The target is a DUF2057 domain-containing protein from an unclassified Shewanella.

Target sequence: MSKVIRCLFCLSIIISSFSSHAEYIVEVTLDINGMYQGKQEIGLQESKTLKKTDNTVLLLISQSYVHDNYATLNYTVIEYLISDPETRNELKLPSISTLVNNEASLSLGDDLSYSVTVREVNK

Starting minibinder sequence: GIFRFEIDGYTVEVEVDDDDEDSKVTATLRDDDDGDEVLVARFPGVDPDNTRVLVDPDNKEVTLIEDD

The predicted pose of the binder on its target:
Amino acid sequence: MSKVIRCLFCLSIIISSFSSHAEYIVEVTLDINGMYQGKQEIGLQESKTLKKTDNTVLLLISQSYVHDNYATLNYTVIEYLISDPETRNELKLPSISTLVNNEASLSLGDDLSYSVTVREVNK
Amino acid sequence: GIFRFEIDGYTVEVEVDDDDEDSKVTATLRDDDDGDEVLVARFPGVDPDNTRVLVDPDNKEVTLIEDD
């Protein structure tokens, strides 16, 4: 009985995976004053390490999405201690929505800026 | 052209620059209490005649909309 239930649960997960959409990658140029300056390619629903020292990690979390050729970019930057990851600083970046393939940029004074271009994978 | 709106203690300024080669839209959110620019968003390479920008100051969100 329990093995049949587990098999049905696994089948449900597989069926959910078949509802995938076009794949996108985001070219992000990010400048956080005193913390990070660089370029990244990141998926819409991906976490990526920007910088790692012996004691700390700087992590970029993307919770972005595309609908009808519009991309909404939602990023959170987290700095955490490797020895105690629950003690952390979070910076939620302002959100920007723009067309796929069009560059857009945003700045908060002199402290933070980013630019993004959303590209469809396998053009 | 520049369009200016006031909402909830903020001023939103949307600048439309219709240069033949470098058309762009720029949205600026300014805090009315201290005059500081809180946020600036830039959308180069867009058609300014068919483009609008919505700014949500409370959530710090900027959205480009094309009417075509």
């Amino acid at each position: 009985m329990s093995k049949v239930i587990r098999c049905l649960f696994c089948l449900s997960i597989i069926i959910s995976s078949f509802s995938s959409h076009a794949e996108y990658i985001v070219e992000v140029t990010l400048d956080i004053n005193g913390m990070y300056q660089g370029k990244q390619e990141i998926g819409l629903q991906e976490s990526k390490t920007l910088k790692k020292t012996d004691n700390t990690v700087l992590l970029l979390i993307s919770q972005s999405y595309v609908h009808d050729n519009y991309a909404t970019l939602n990023y959170t930057v987290i700095e955490y201690l490797i020895s105690d990851p629950e003690t952390r600083n979070e910076l939620k970046l302002p959100s920007i929505s723009t067309l796929v393939n069009n560059e857009a940029s945003l700045s908060l004074g002199d402290d933070l800026s980013y630019s993004v271009t959303v590209r469809e994978v396998n053009k | 052209g520049i369009f200016r709106f006031e909402i909830d203690g903020y001023t939103v300024e949307v600048e439309v620059d219709d240069d033949d080669e470098d058309s762009k839209v720029t949205a600026t959110l300014r805090d009315d209490d201290d005059g500081d620019e809180v946020l600036v968003a830039r959308f180069p390479g867009v058609d300014p005649d068919n483009t609008r920008v919505l700014v949500d100051p409370d959530n710090k969100e900027v959205t480009l909309i094309e009417d075509d």

Every structure and outcome here is computed, with no binding measurement behind it.

## Position 44

What does P44K do in the binder's fourth strand?

Prediction: The variant outperforms the starting design in silico and becomes the running best. P44 rests against target E103, whereas K44 forms a backbone hydrogen bond with it, and binder G45 gains a backbone bond to target N102. Proline has no amide hydrogen to donate, so replacing it probably lets the strands pair further.

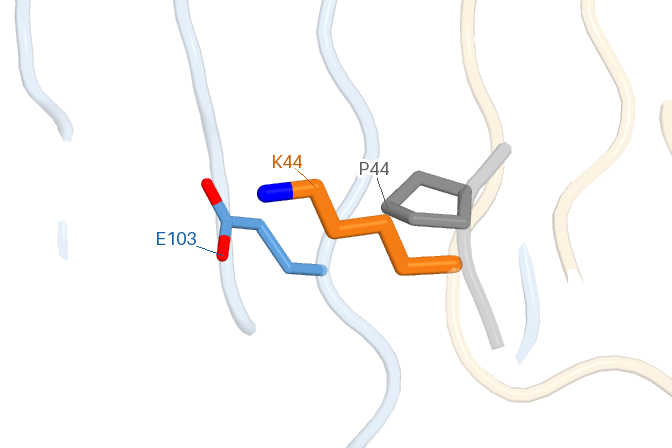
P44K beside target E103, with the old side chain gray, the new one orange and target residues blue. Throughout, dashed lines are the polar contacts of just the one model drawn; some don't hold up in repeat predictions, and the text doesn't count them.

## Position 60

How does K60Q fare in the binder's sixth strand?

Prediction: It ties with the running best and is not kept. Glutamine preserves lysine's backbone hydrogen bond to target S95 and adds packing against target P94. The positive charge appears dispensable.

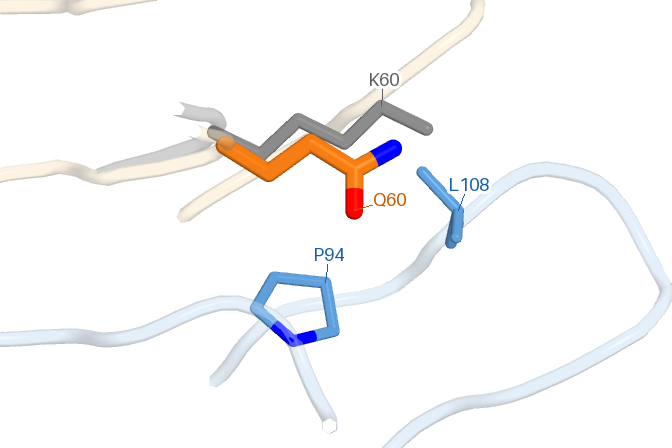
K60Q with target P94 and L108.

## Position 20

Does D20A, which removes a charge from a binder loop, matter?

Prediction: Performance is essentially unchanged, so D20 stays. Neither side chain has a lasting contact with the target. Elsewhere, binder V38 gains a backbone hydrogen bond to target G109, without evident benefit.

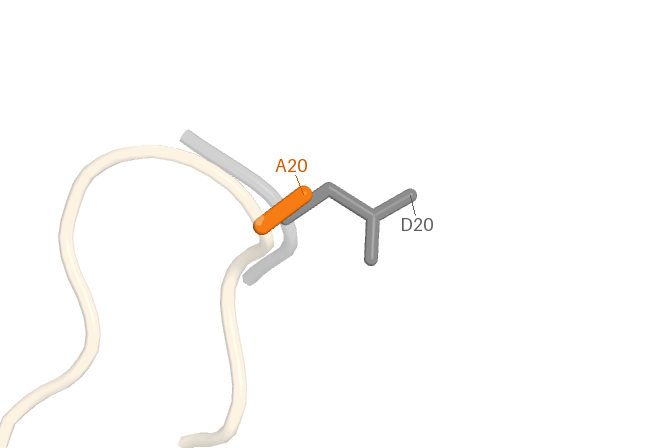
D20A, with no target residue near enough to draw.

## Positions 21, 60 and 63

What happens when E21D/K60D/T63S shortens three binder side chains?

Prediction: This variant underperforms in silico and is dropped. Loop position 21 stays off the interface. D60 keeps the backbone bond to target S95 and touches P94, while binder E66 gains packing against target Y70. However, S63, lacking threonine's methyl group, only grazes target S97. That looser fit or the charge reversal at 60 could be responsible.

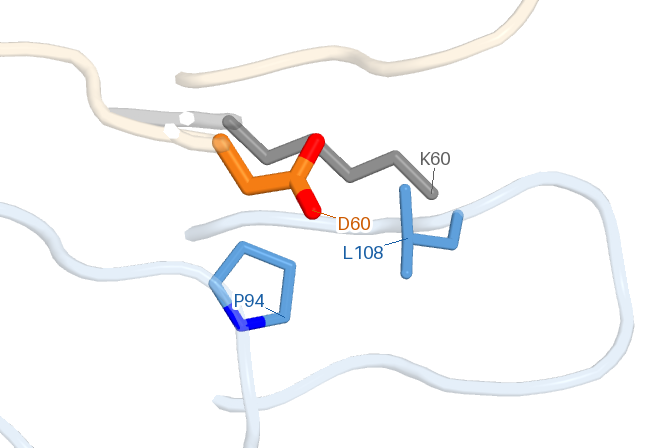
K60D with target P94 and L108.

## Position 36

What comes of lengthening an acidic binder loop residue with D36E?

Prediction: The variant is level with the running best, which stands. The charge is conserved, and neither residue engages the target consistently.

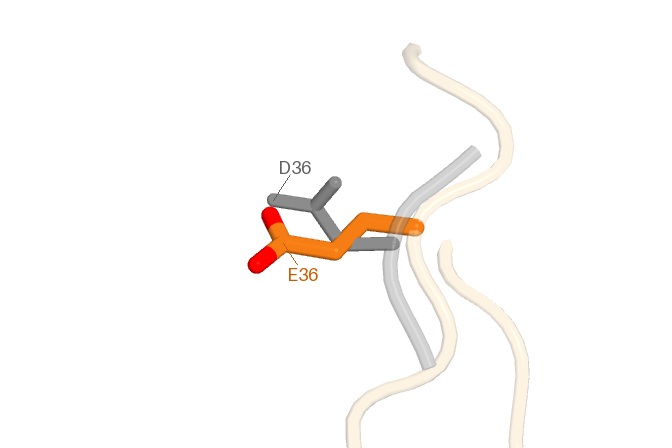
D36E, with no target residue in close range.

## Positions 39, 43 and 61

How does the binder respond to L39A/F43V/E61L, across its fourth and sixth strands?

Prediction: It underperforms by a wide margin in silico, with no reliable placement on the target, and the mutations are discarded. In the running best, L39 lies against target L106 and L108, F43 against I96, T98 and A104, and E61 against S95. Shrinking both hydrophobic side chains plausibly leaves that surface poorly covered, though E61L may contribute.

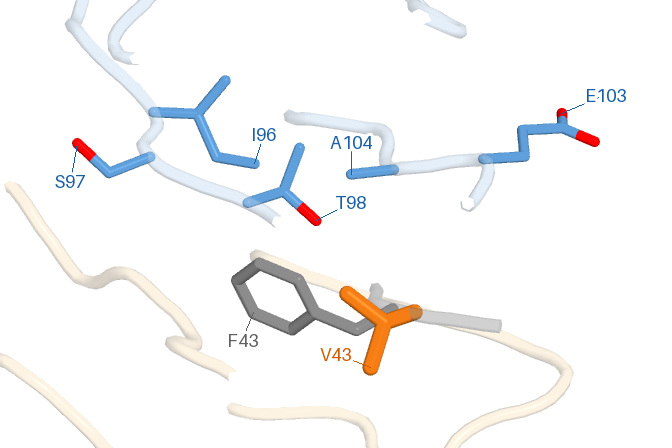
F43V overlaid on the earlier design's pose, with target I96, S97, T98, E103 and A104.

## Positions 40, 41 and 44

What is the effect of V40L/A41S/K44R, all in the binder's fourth strand?

Prediction: The variant heavily underperforms in silico and is rejected, its binding position uncertain. Beforehand, V40 and K44 pair through the backbone with target S107 and E103, and A41 brushes I96, S105 and L106. Leucine favors strands less than valine, and serine brings a hydroxyl near hydrophobic residues. Either might disturb the pairing, but no mutation is isolated.

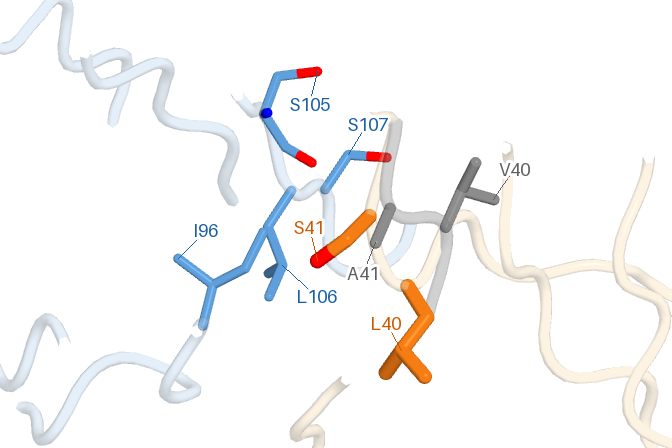
V40L and A41S superimposed on the earlier design's pose, with target I96, S105, L106 and S107.

## Positions 37, 39 and 42

Where does E37K/L39N/R42N, in and just before the fourth strand, leave the binder?

Prediction: It underperforms severely in silico, without a dependable bound arrangement, and is set aside. The original E37 skims target G109, L39 meets L106 and L108, and R42 shares a backbone bond with S105. Polar asparagine seems a poor partner for leucines and is also a weak strand former, although the charge changes could matter too.

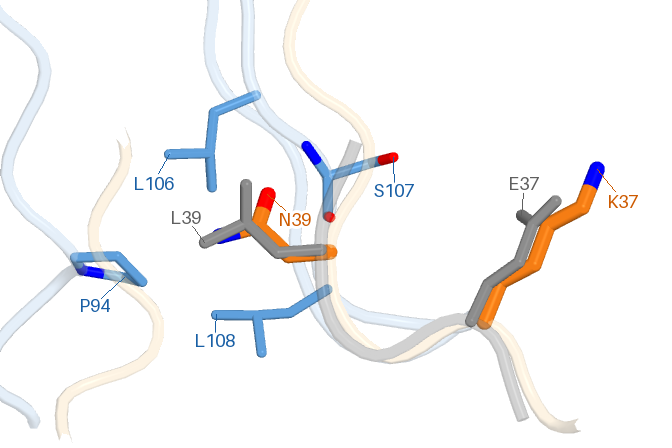
L39N and E37K with target P94, L106, S107 and L108.

## Positions 39, 40 and 66

What follows from L39F/V40H/E66I in the binder's fourth and sixth strands?

Prediction: The running best stays, as this variant greatly underperforms it in silico and has no trustworthy pose. The mutations replace the leucine against target L106 and L108, the valine paired with S107, and the glutamate whose backbone bonds to Y70. Rings at 39 and 40 may crowd the strand pairing, but their effect cannot be separated from E66I.

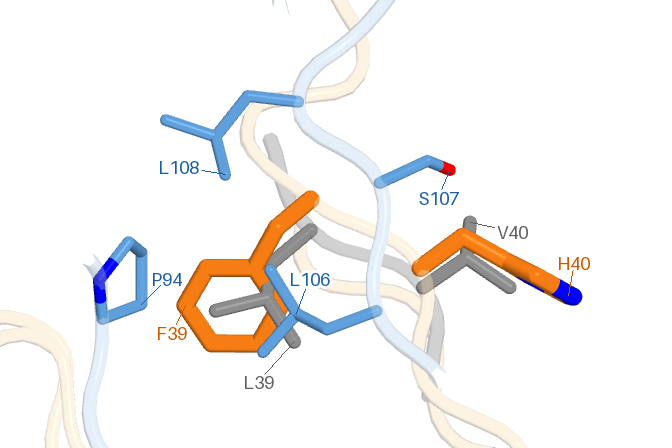
L39F and V40H with target P94, L106, S107 and L108.

## Positions 40, 46 and 62

How does V40E/V46I/V62I, replacing three binder valines, compare?

Prediction: In silico it underperforms sharply, with no convincing complex, and is not adopted. V40 originally pairs with target S107 and V62 with S95 and S97, while loop residue V46 just reaches N102. Glutamate adds charge and may weaken the strand. The isoleucines look milder, yet even an extra carbon can crowd a tight site.

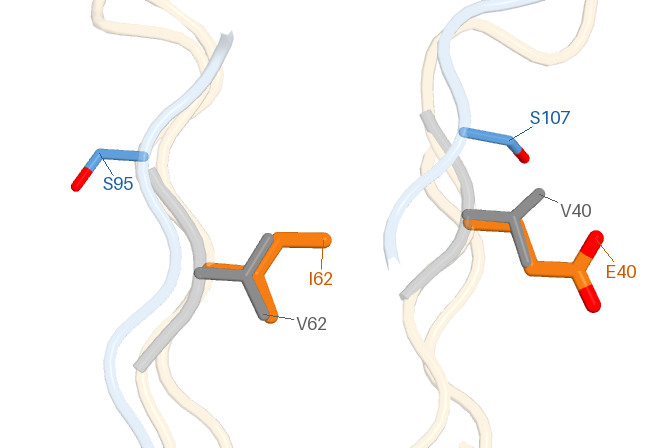
V62I and V40E placed on the earlier design's pose, with target S95 and S107.

## Positions 23, 30 and 60

What does S23P/R30Y/K60Q do across a binder loop and the third and sixth strands?

Prediction: It outperforms the running best in silico, and all three mutations carry forward. Q60 again keeps the backbone bond to target S95 and adds packing against P94. Positions 23 and 30 have no persistent target contact before or after. Since K60Q alone makes no difference, the gain probably involves one or both of the others. Proline can stiffen a loop and tyrosine suits strands, but the contacts do not settle the cause.

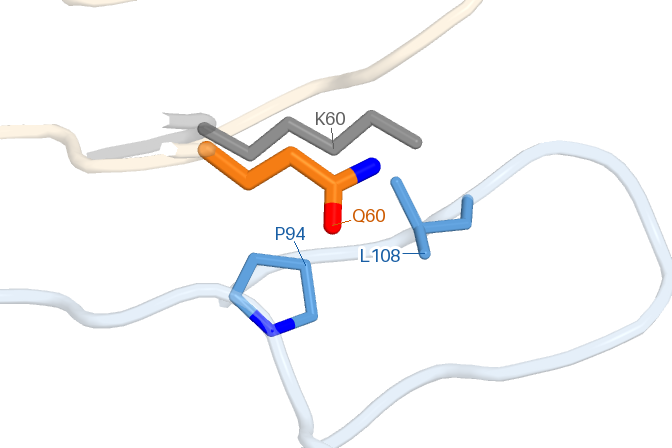
K60Q, from the combined variant, with target P94 and L108.

## Position 5

Does adding a hydroxyl to the binder's first strand with F5Y change anything?

Prediction: The variant outperforms in silico and takes over as the running best. Neither ring is in steady contact with the target, so the contacts leave this gain unexplained. An effect on the binder's own fold is possible.

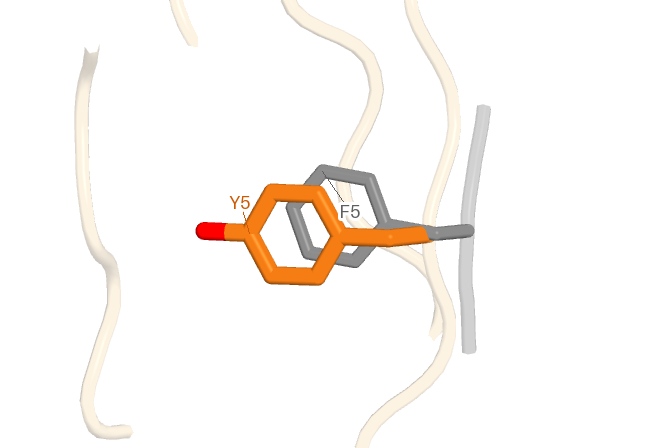
F5Y, with no target residue close enough to show.

## Position 43

What happens when F43G removes a side chain from the binder's fourth strand?

Prediction: The variant underperforms drastically in silico, and F43 is retained. Phenylalanine covers target I96, T98 and A104, whereas glycine scarcely reaches E103 and A104. Binder G45 also loses its bond to target N102, and binder L64 its packing against T98 and L99, though binder I65 now meets target Y70. This lone mutation suggests that F43 both fills a largely hydrophobic patch and steadies neighboring contacts.

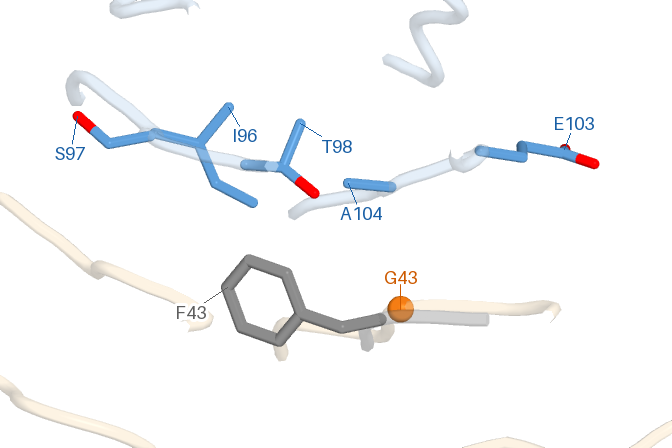
F43G with target I96, S97, T98, E103 and A104.

## Positions 7, 20 and 22

What about I7V/D20A/D22N, in the binder's first strand and a loop?

Prediction: The result matches the running best, and none is kept. These positions remain off the interface, and trimming a methyl group while removing two negative charges has no clear net effect.

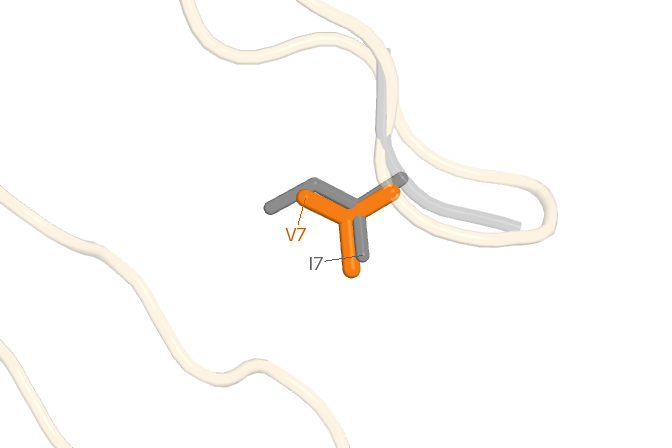
I7V, with no target residue nearby to draw.

## Position 44 again

How does K44H compare in the binder's fourth strand?

Prediction: The two perform comparably, so lysine remains. Both pack against target E103 and hydrogen-bond to its backbone. Histidine is mostly uncharged, which suggests that the earlier gain over proline owes more to backbone pairing than to attraction between charges.

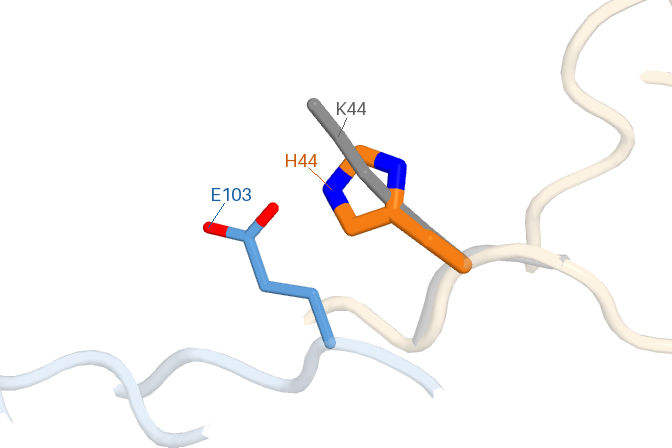
K44H beside target E103.

## Positions 43, 63 and 66

What results from F43M/T63S/E66L in the binder's fourth and sixth strands?

Prediction: This variant substantially underperforms in silico, cannot be positioned with confidence, and goes no further. It alters the ring on target I96, T98 and A104, the threonine against S97, and the residue bonded to Y70. Flexible methionine may be a poor substitute for the ring, consistent with F43G, but the other mutations may share responsibility.

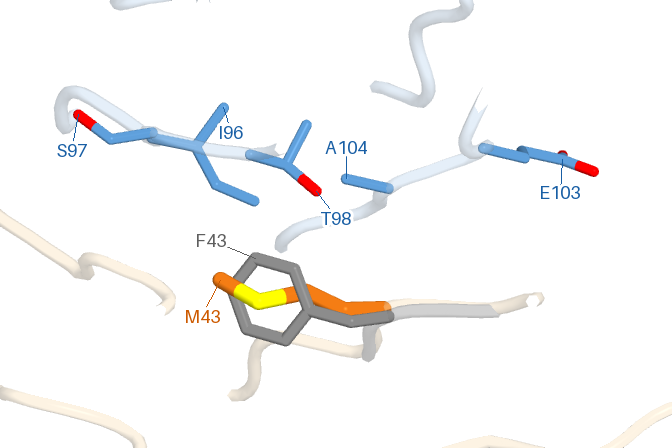
F43M with target I96, S97, T98, E103 and A104.

## Positions 39, 41 and 64

How do the hydrophobic exchanges L39V/A41V/L64F fare in the binder's fourth and sixth strands?

Prediction: Together they underperform by a large margin in silico and are abandoned. V39 still meets target L106 and L108, and V41 presses on L106, which alanine only brushes. F64 keeps the backbone bond to target S97 and the packing against L99 but loses T98. So much survives that the contacts hardly explain the size of the drop; a poorer fit of shapes is one possibility.

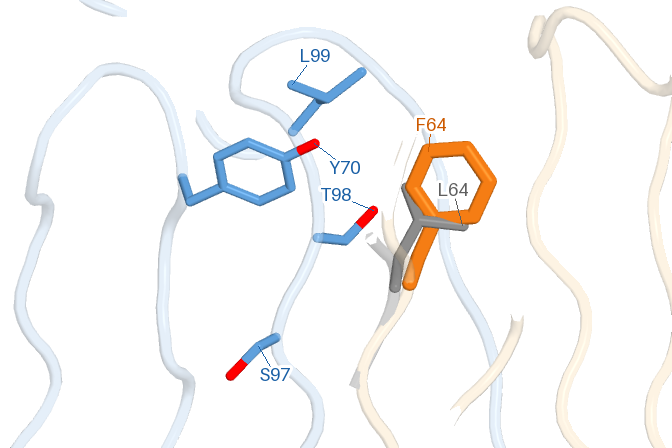
L64F with target Y70, S97, T98 and L99.

## Position 51

What does swapping a hydroxyl for a methyl with T51V do in the binder's fifth strand?

Prediction: It comes out even with the running best, and T51 stays. Neither residue holds a target contact. Binder L64 loses its packing against target T98, suggesting that this contact alone is not decisive.

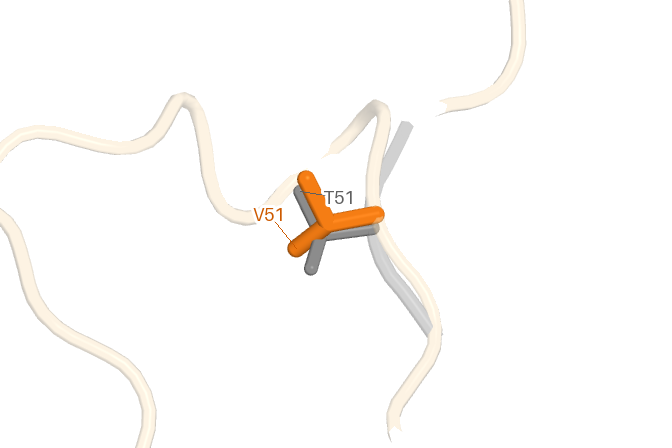
T51V, with no target residue within drawing range.

## The resulting design

The overall best carries F5Y/S23P/R30Y/P44K/K60Q. It far outperforms the starting design in silico, and its modelled interface is confident.

Final sequence: GIFRYEIDGYTVEVEVDDDDEDPKVTATLYDDDDGDEVLVARFKGVDPDNTRVLVDPDNQEVTLIEDD

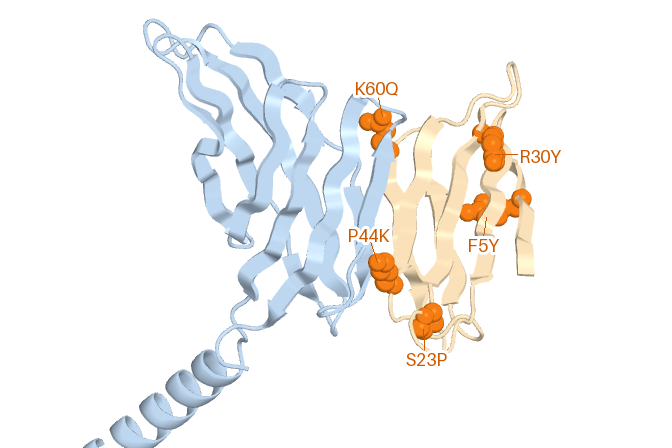
The final complex, with the target pale blue, the binder pale orange and side chains that differ from the start as orange spheres.

## What does this target want from a binder?

The predictions favor backbone pairing along two target strands. Binder V40, R42 and K44 pair with target S107, S105 and E103, and G45 bonds to N102. Binder Q60, V62 and L64 pair with target S95 and S97, and E66 bonds to Y70. Position 44 appears to need a backbone hydrogen donor, with lysine and histidine both preferred to proline. Position 60 accepts lysine or glutamine.

Among side chains, the clearest preference is for phenylalanine at binder position 43, covering target I96, T98 and A104. The favored design also keeps L39 against target L106 and L108, L64 against T98 and L99, T63 against S97, and E61 against S95. Away from the interface, it benefits from Y5 and from the combination that brings in P23 and Y30.

The predictions argue against stripping the side chain from position 43. They also discourage replacing L39, V40, A41, T63 or E66, although that evidence comes only from combined mutations.